The starting design is a helical minibinder of 91 residues that lays its second and third helices against the target, the UPF0122 protein SAMN00768000_3353 from Sulfobacillus.

Target sequence: MERLNRERANILYDIYGKMLTDHQRDVWRLYYLEDWSLMEIAEAKNVSRAAIHDLLDRSAKTLEQWEKQLSLIDHMTRRQQQLKSLWTLIHSAPKGPWQVEAEKIIEELAGEEGLLDV

Starting binder sequence: SIREERIAFSREAIAVLRRRHKDNPILMEAIRNLEANLNGVDTDESLYKFLLLLMYIYSNGKGLTEEEQRYYLGKALQYVSEYREEVRRRQ

Computed backbone of the complex, before any changes:
């Protein structure tokens, strides 16, 4: 099994973790978030290393299938890029007190998208 | 209570997703797990994360009617905003 990029694994967990079973979620966290080896997880769960490998592989495929169906990460990423572009545009303009108010509004919009707190 | 209201809303929102995706076995697996995990919610922070996920699902609107999206997105946004204000006041 090829390990997912840590950034991608964290985003998948943050968005879709509530859709995993308790077992899938616990093993995902240990492997990707806490950086346990397959062997360490297998010993803690009293199962084979192959069973942990298969569970992680199936979980990764399932998470990516859910993203293909729901596009929640893509939607969030696009919104964040739009807000970042707006921020850059505001900071290219002549300075003034209006920029403080504009930045406050952008920060509120970014916060309302929610996942910045995870 | 406010917590009970938010849980009842979350169950209703998940039930709508179940009806709209009943013929999609990939999404139905996710929806069943989501419903089961909601039964285990015991903190306001945990409930907030459910409401946030529902807000994202309904903002995308995939497979939903305009009326469903308007109602459930609106309520989810309301509850998410209320919780953030509650946390801000505690700081």

Binder helix 2 runs past target Lys18, Met19, Gln65 and Trp66. Helix 3 shares Lys18 and Met19 and extends to target Leu70, Leu72 and the C-terminal tail, while helix 4 touches target Glu112. All structures and binding changes described here are computed predictions, not experimental observations. Each mutant is compared with the parent, the best design up to that point, and every swap is in the binder.

Leu53Tyr is predicted to weaken binding. Leu53, on helix 3, rests against target Met19. The mutant cannot be placed reliably on the target, so crowding by the larger, more polar ring is only a possible cause.

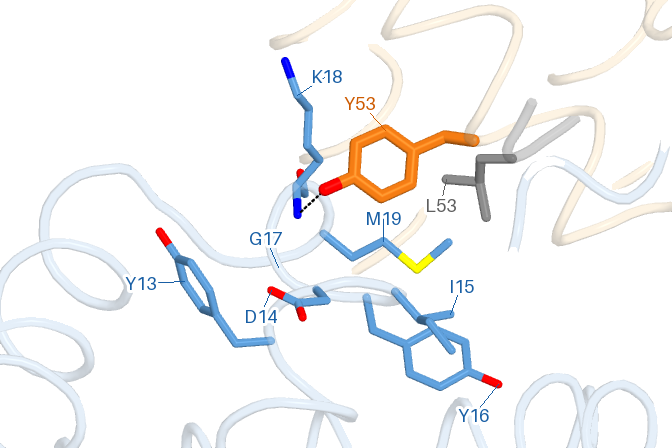
Leu53Tyr beside target residues Tyr13 to Met19, with the old side chain gray, the new one orange and the target blue. Here and below, any dashes link polar atoms that lie close in one sampled model; the description keeps to bonds found in a majority of the models.

Tyr56Phe ranks worse than the parent. The helix 3 tyrosine lies against target Leu115, and the swap removes only its hydroxyl. No hydrogen bond to the target is evident for that group, and the mutant's pose is uncertain, leaving the loss unexplained.

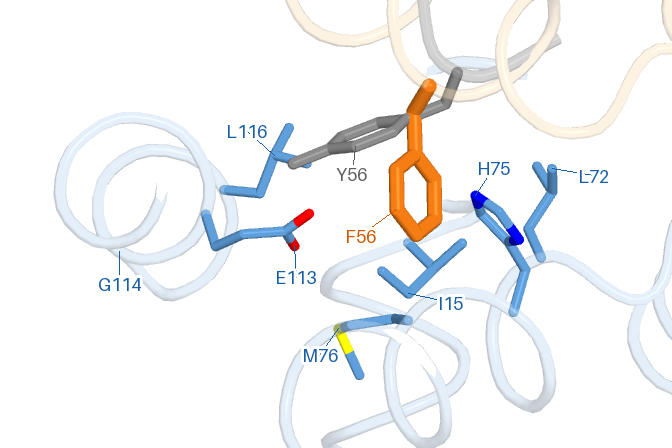
Tyr56Phe among target Ile15, Leu72, His75, Met76 and Glu113.

With Ile26Asn+Asn33Ile, computed binding goes down. On helix 2, Ile26 leans on target Gln65, and Asn33 hydrogen-bonds to the backbone of target Met19. Asparagine is a poorer packing group and an isoleucine side chain cannot hydrogen-bond, so either swap could be responsible. No dependable pose emerges.

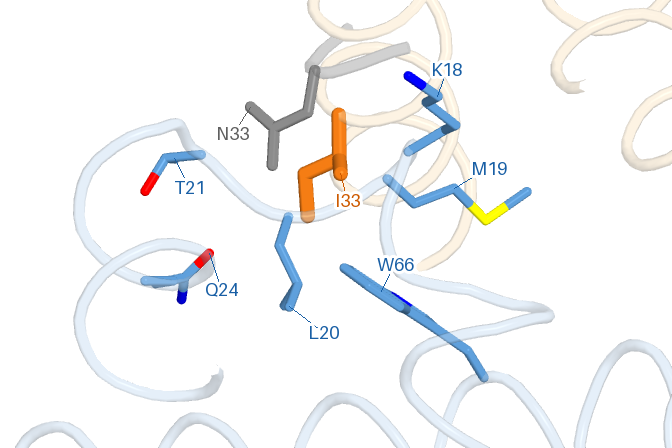
Asn33Ile, laid onto the parent's pose, near target Met19, Leu20 and Trp66.

Ala30Gly is far superior by the score and becomes the parent. The alanine methyl on helix 2 sits against target Met19 and Trp66, which glycine only grazes. Meanwhile, binder Asn33 gains contact with target Leu20, and binder Tyr56 with target Leu72. Removing the methyl probably lets the surrounding surfaces settle closer together, outweighing the usual cost of glycine in a helix.

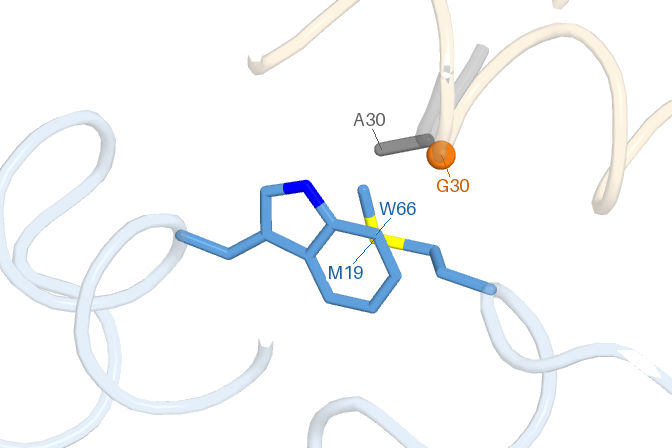
Ala30Gly facing target Met19 and Trp66.

Gly30Phe sends computed binding sharply down. The ring reaches target Tyr16, Met19, Trp66 and Leu70, but the binder shifts. Although it picks up other contacts, its Asn33 and Asn37 lose their hold on target Leu20, and its Leu34 leaves target Lys18. Bulk here seems to act as a wedge, even among hydrophobic neighbours, and glycine stays.

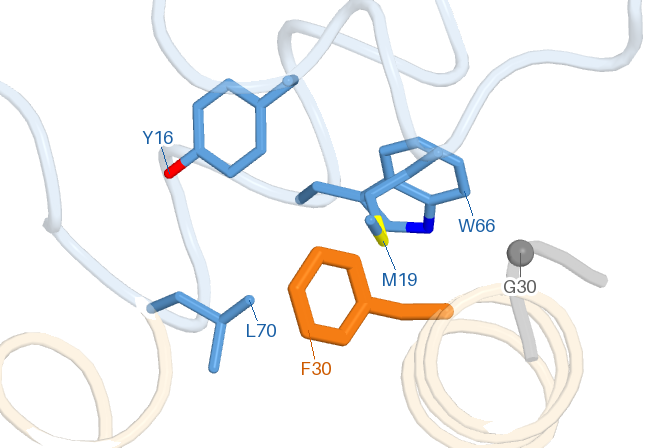
Gly30Phe with target Tyr16, Met19, Trp66 and Leu70.

The mutant Leu34Val+Leu53Arg ranks far worse. In the parent, these leucines cover target Lys18 and Met19, respectively. Valine has less reach and suits a helix less well, while arginine brings charge to a nonpolar contact. Without a trustworthy pose, both explanations remain conjecture.

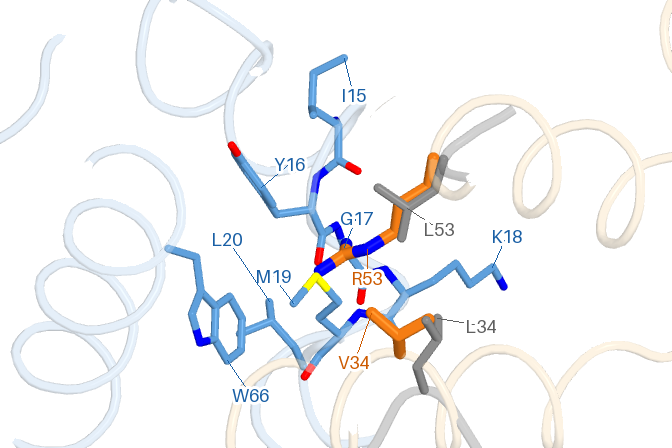
Leu34Val+Leu53Arg, superimposed on the parent's pose, near target Ile15, Lys18, Met19 and Trp66.

Ile26Met is predicted to weaken binding greatly. Methionine keeps both the contact with target Gln65 and the backbone hydrogen bond to target Trp66, and even adds packing against that tryptophan. The contacts do not account for the drop, though the flexible chain may cost more to order than branched isoleucine.

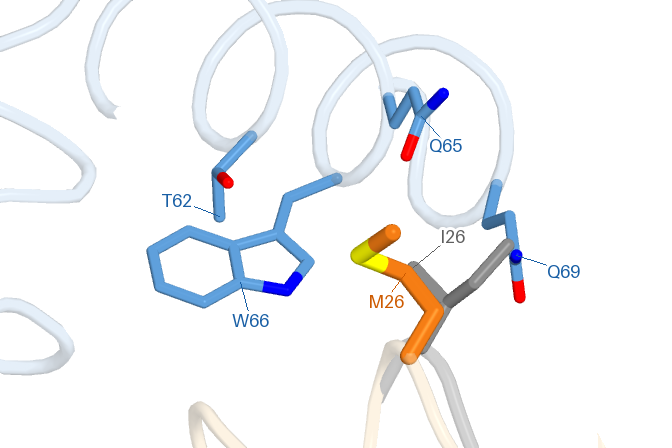
Ile26Met alongside target Thr62, Gln65, Trp66 and Gln69.

Leu34Glu+Tyr56Phe is markedly inferior by the score. The parent's Leu34 meets target Lys18, and its Tyr56 now nestles among target Ile15, Leu72 and Met76. Glutamate might pair with the lysine's charged tip but would be a poor cover for its hydrocarbon stem. The mutant's placement is unresolved, however, and Tyr56Phe has already lost ground alone, so the blame cannot be divided.

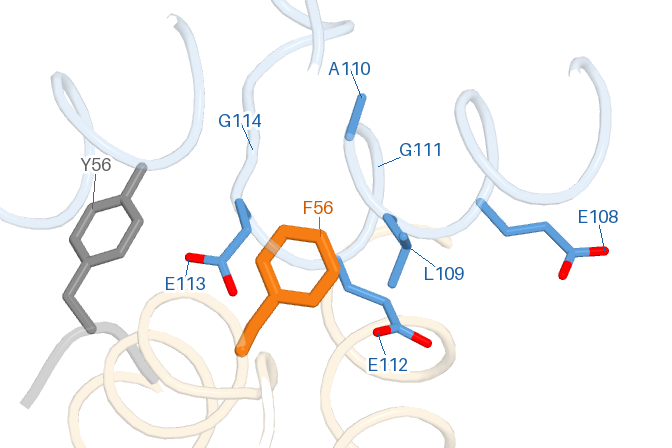
Tyr56Phe, overlaid on the parent's pose, with target residues Glu108 to Gly114.

With Phe50Ile+Asn60Val, computed binding goes up, and both helix 3 swaps are carried forward. Ile50 retains the contact with target Lys18. Val60 trades a hydrogen bond to the backbone of target Leu70 for packing against target Leu72 and His75, a patch that plausibly suits a small nonpolar group. Binder Asn37 also gains a hydrogen bond to target Arg25, and binder Leu53 reaches target Lys18. Neither swap is tested alone.

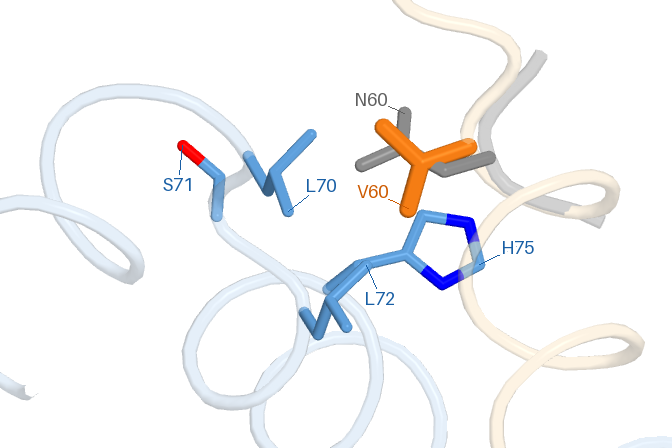
Asn60Val next to target Leu70, Ser71, Leu72 and His75.

Tyr56Arg+Leu73Arg is predicted to strengthen binding and becomes the parent. Arg56 still lies along target Ile15 and Leu72, and exchanges contact with target Glu113 for a hydrogen bond to the backbone of target Gly114. On helix 4, where leucine had no lasting contact, Arg73 hydrogen-bonds to the backbone of target Glu112 and forms a salt bridge with Glu113. Binder Lys62 switches its hydrogen bond from target Gln69 to Ser71. Arginine's long stem and positive tip appear to suit a nonpolar patch bordered by an acidic tail, though the credit belongs to the pair.

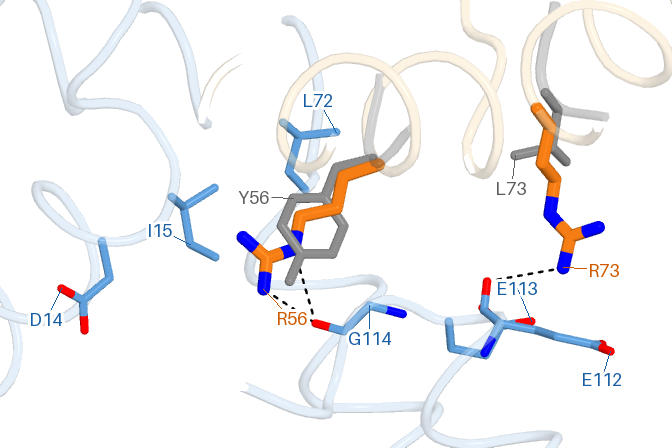
Tyr56Arg+Leu73Arg with target Ile15, Leu72, Glu112, Glu113 and Gly114.

Asn37Trp+Ser46Trp ranks worse. Asn37, on helix 2, hydrogen-bonds to target Arg25 and to the target backbone at Lys18 and Leu20. Tryptophan leans on Lys18 and Arg25 but preserves only the Lys18 bond, while Trp46 on helix 3 finds no steady partner. Binder Leu34 and Ile50 also part from Lys18, suggesting that the added bulk disturbs a close fit.

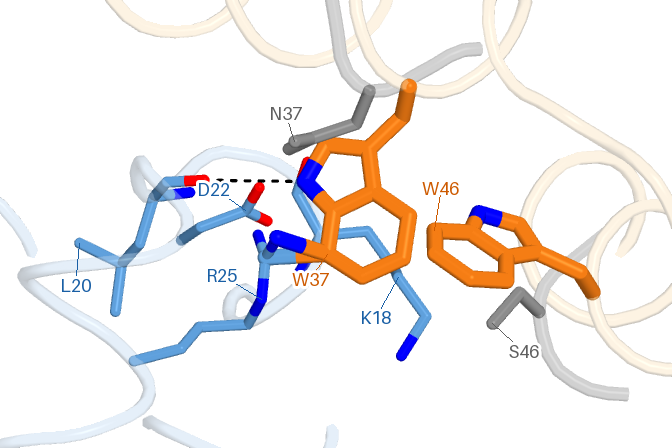
Asn37Trp+Ser46Trp around target Lys18, Leu20, Asp22 and Arg25.

Leu52Ile+Leu77His leaves computed binding about the same, and the parent stands. Binder position 52 still only skims the target's tail, and histidine takes over leucine's contact with target Glu112. Binder Arg73 loses its bonds to target Glu112 and Glu113 at no evident net cost.

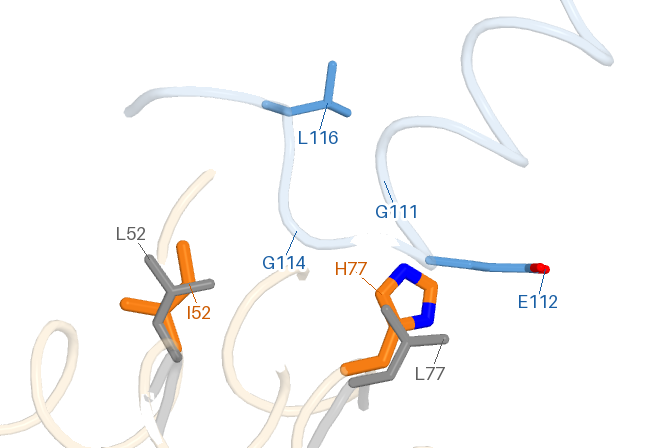
Leu52Ile+Leu77His near target Gly111, Glu112, Gly114 and Leu116.

Asn37Glu ranks roughly level with the parent and is not kept. Salt bridges to target Lys18 and Arg25 replace the asparagine's hydrogen bonds. Their benefit may be cancelled by the lost backbone bonds and by repulsion from nearby target Asp22.

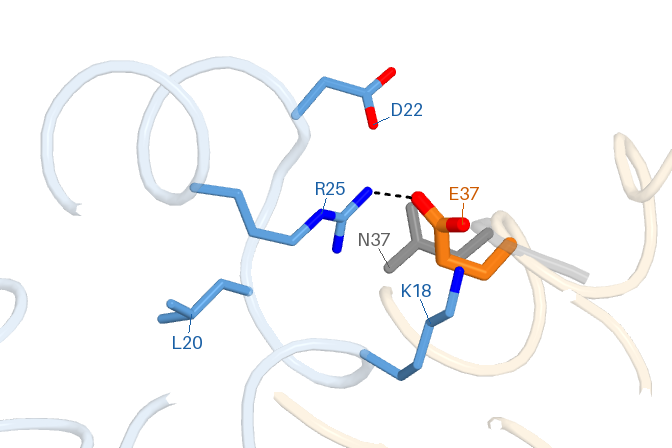
Asn37Glu amid target Lys18, Leu20, Asp22 and Arg25.

Ser46Asp makes no appreciable difference to predicted binding, so serine remains. Serine hardly reaches target Lys18, whereas aspartate forms a salt bridge with it. An ion pair at the rim of an interface may only repay the cost of displacing water from its charges.

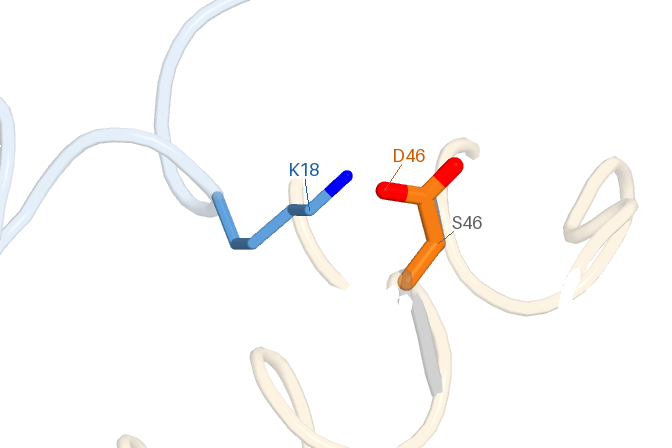
Ser46Asp opposite target Lys18.

Arg84Gly is about equal by the score and is not adopted. On helix 4, arginine hydrogen-bonds to the backbone of target Gly111 and rests on target Leu116, while glycine merely brushes target Val118. Binder Val87 gains contact with Val118, and binder Arg73 loses its salt bridge. The tail seems able to accept several comparable arrangements.

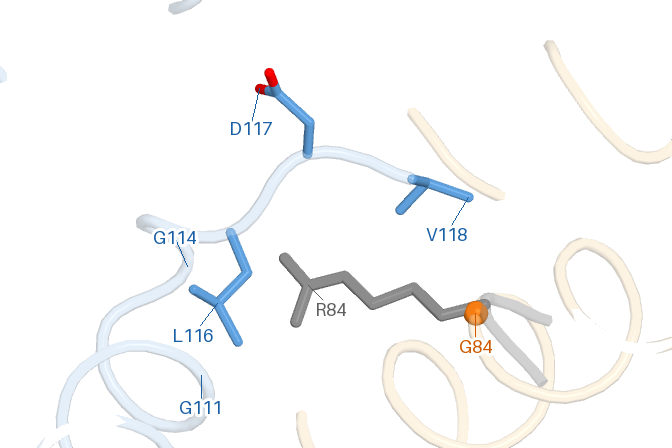
Arg84Gly by target Gly111, Gly114, Leu116, Asp117 and Val118.

With Tyr48Trp+Lys49Arg, computed binding holds about steady and the parent is retained. On helix 3, Trp48 meets target Val118 where tyrosine scarcely reached target Asp117, and Arg49 lies against target Lys18 as lysine did. Binder Val87 again gains target Val118 while binder Arg73 loses its salt bridge, which suggests that the bridge is replaceable.

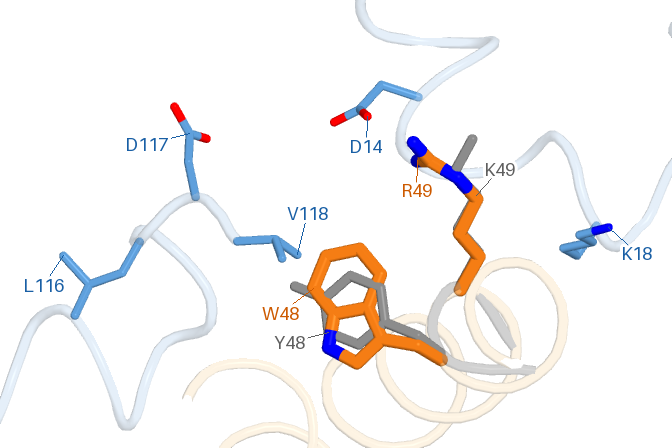
Tyr48Trp+Lys49Arg with target Asp14, Lys18, Leu116, Asp117 and Val118.

The best design of the series carries Ala30Gly+Phe50Ile+Tyr56Arg+Asn60Val+Leu73Arg. It ranks far better than the start, and its interface is predicted with confidence.

Final binder sequence: SIREERIAFSREAIAVLRRRHKDNPILMEGIRNLEANLNGVDTDESLYKILLLLMRIYSVGKGLTEEEQRYYRGKALQYVSEYREEVRRRQ

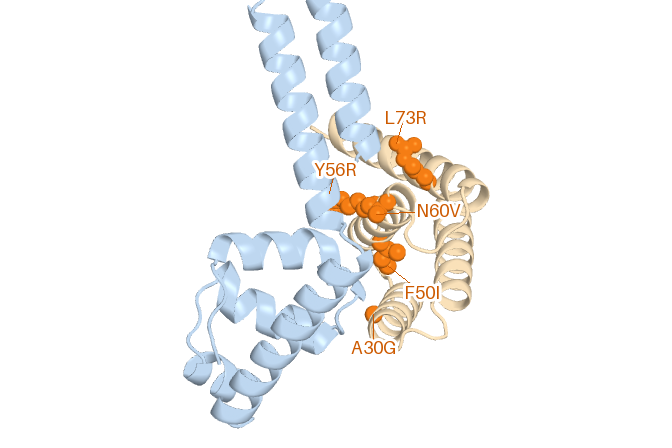
The whole final complex, with the target pale blue, the binder pale orange and the side chains that differ from the start as orange spheres.

Against this target, the predictions favor a close fit of binder helix 2 over target Met19 and Trp66, with glycine at binder position 30 and isoleucine at 26. They favor keeping binder Leu34 and Leu53 over target Lys18 and Met19, flanked by binder Asn33 and Asn37 bonding to the target backbone, although glutamate is tolerated at 37. Binder Ile50 and Val60 are favored as a pair, presenting aliphatic surfaces to target Lys18 and to target Leu72 and His75. So are binder Arg56 and Arg73, which reach toward the acidic tail.

The predictions argue against bulk at binder position 30, methionine at 26, tyrosine at 53 and phenylalanine at 56. Charge at 34 or 53 and tryptophan at 37 are also suspect, though tested only alongside other swaps. Changes at the rim, including an extra salt bridge, bring little predicted gain, so the fit around target Lys18, Met19 and Trp66 deserves attention first.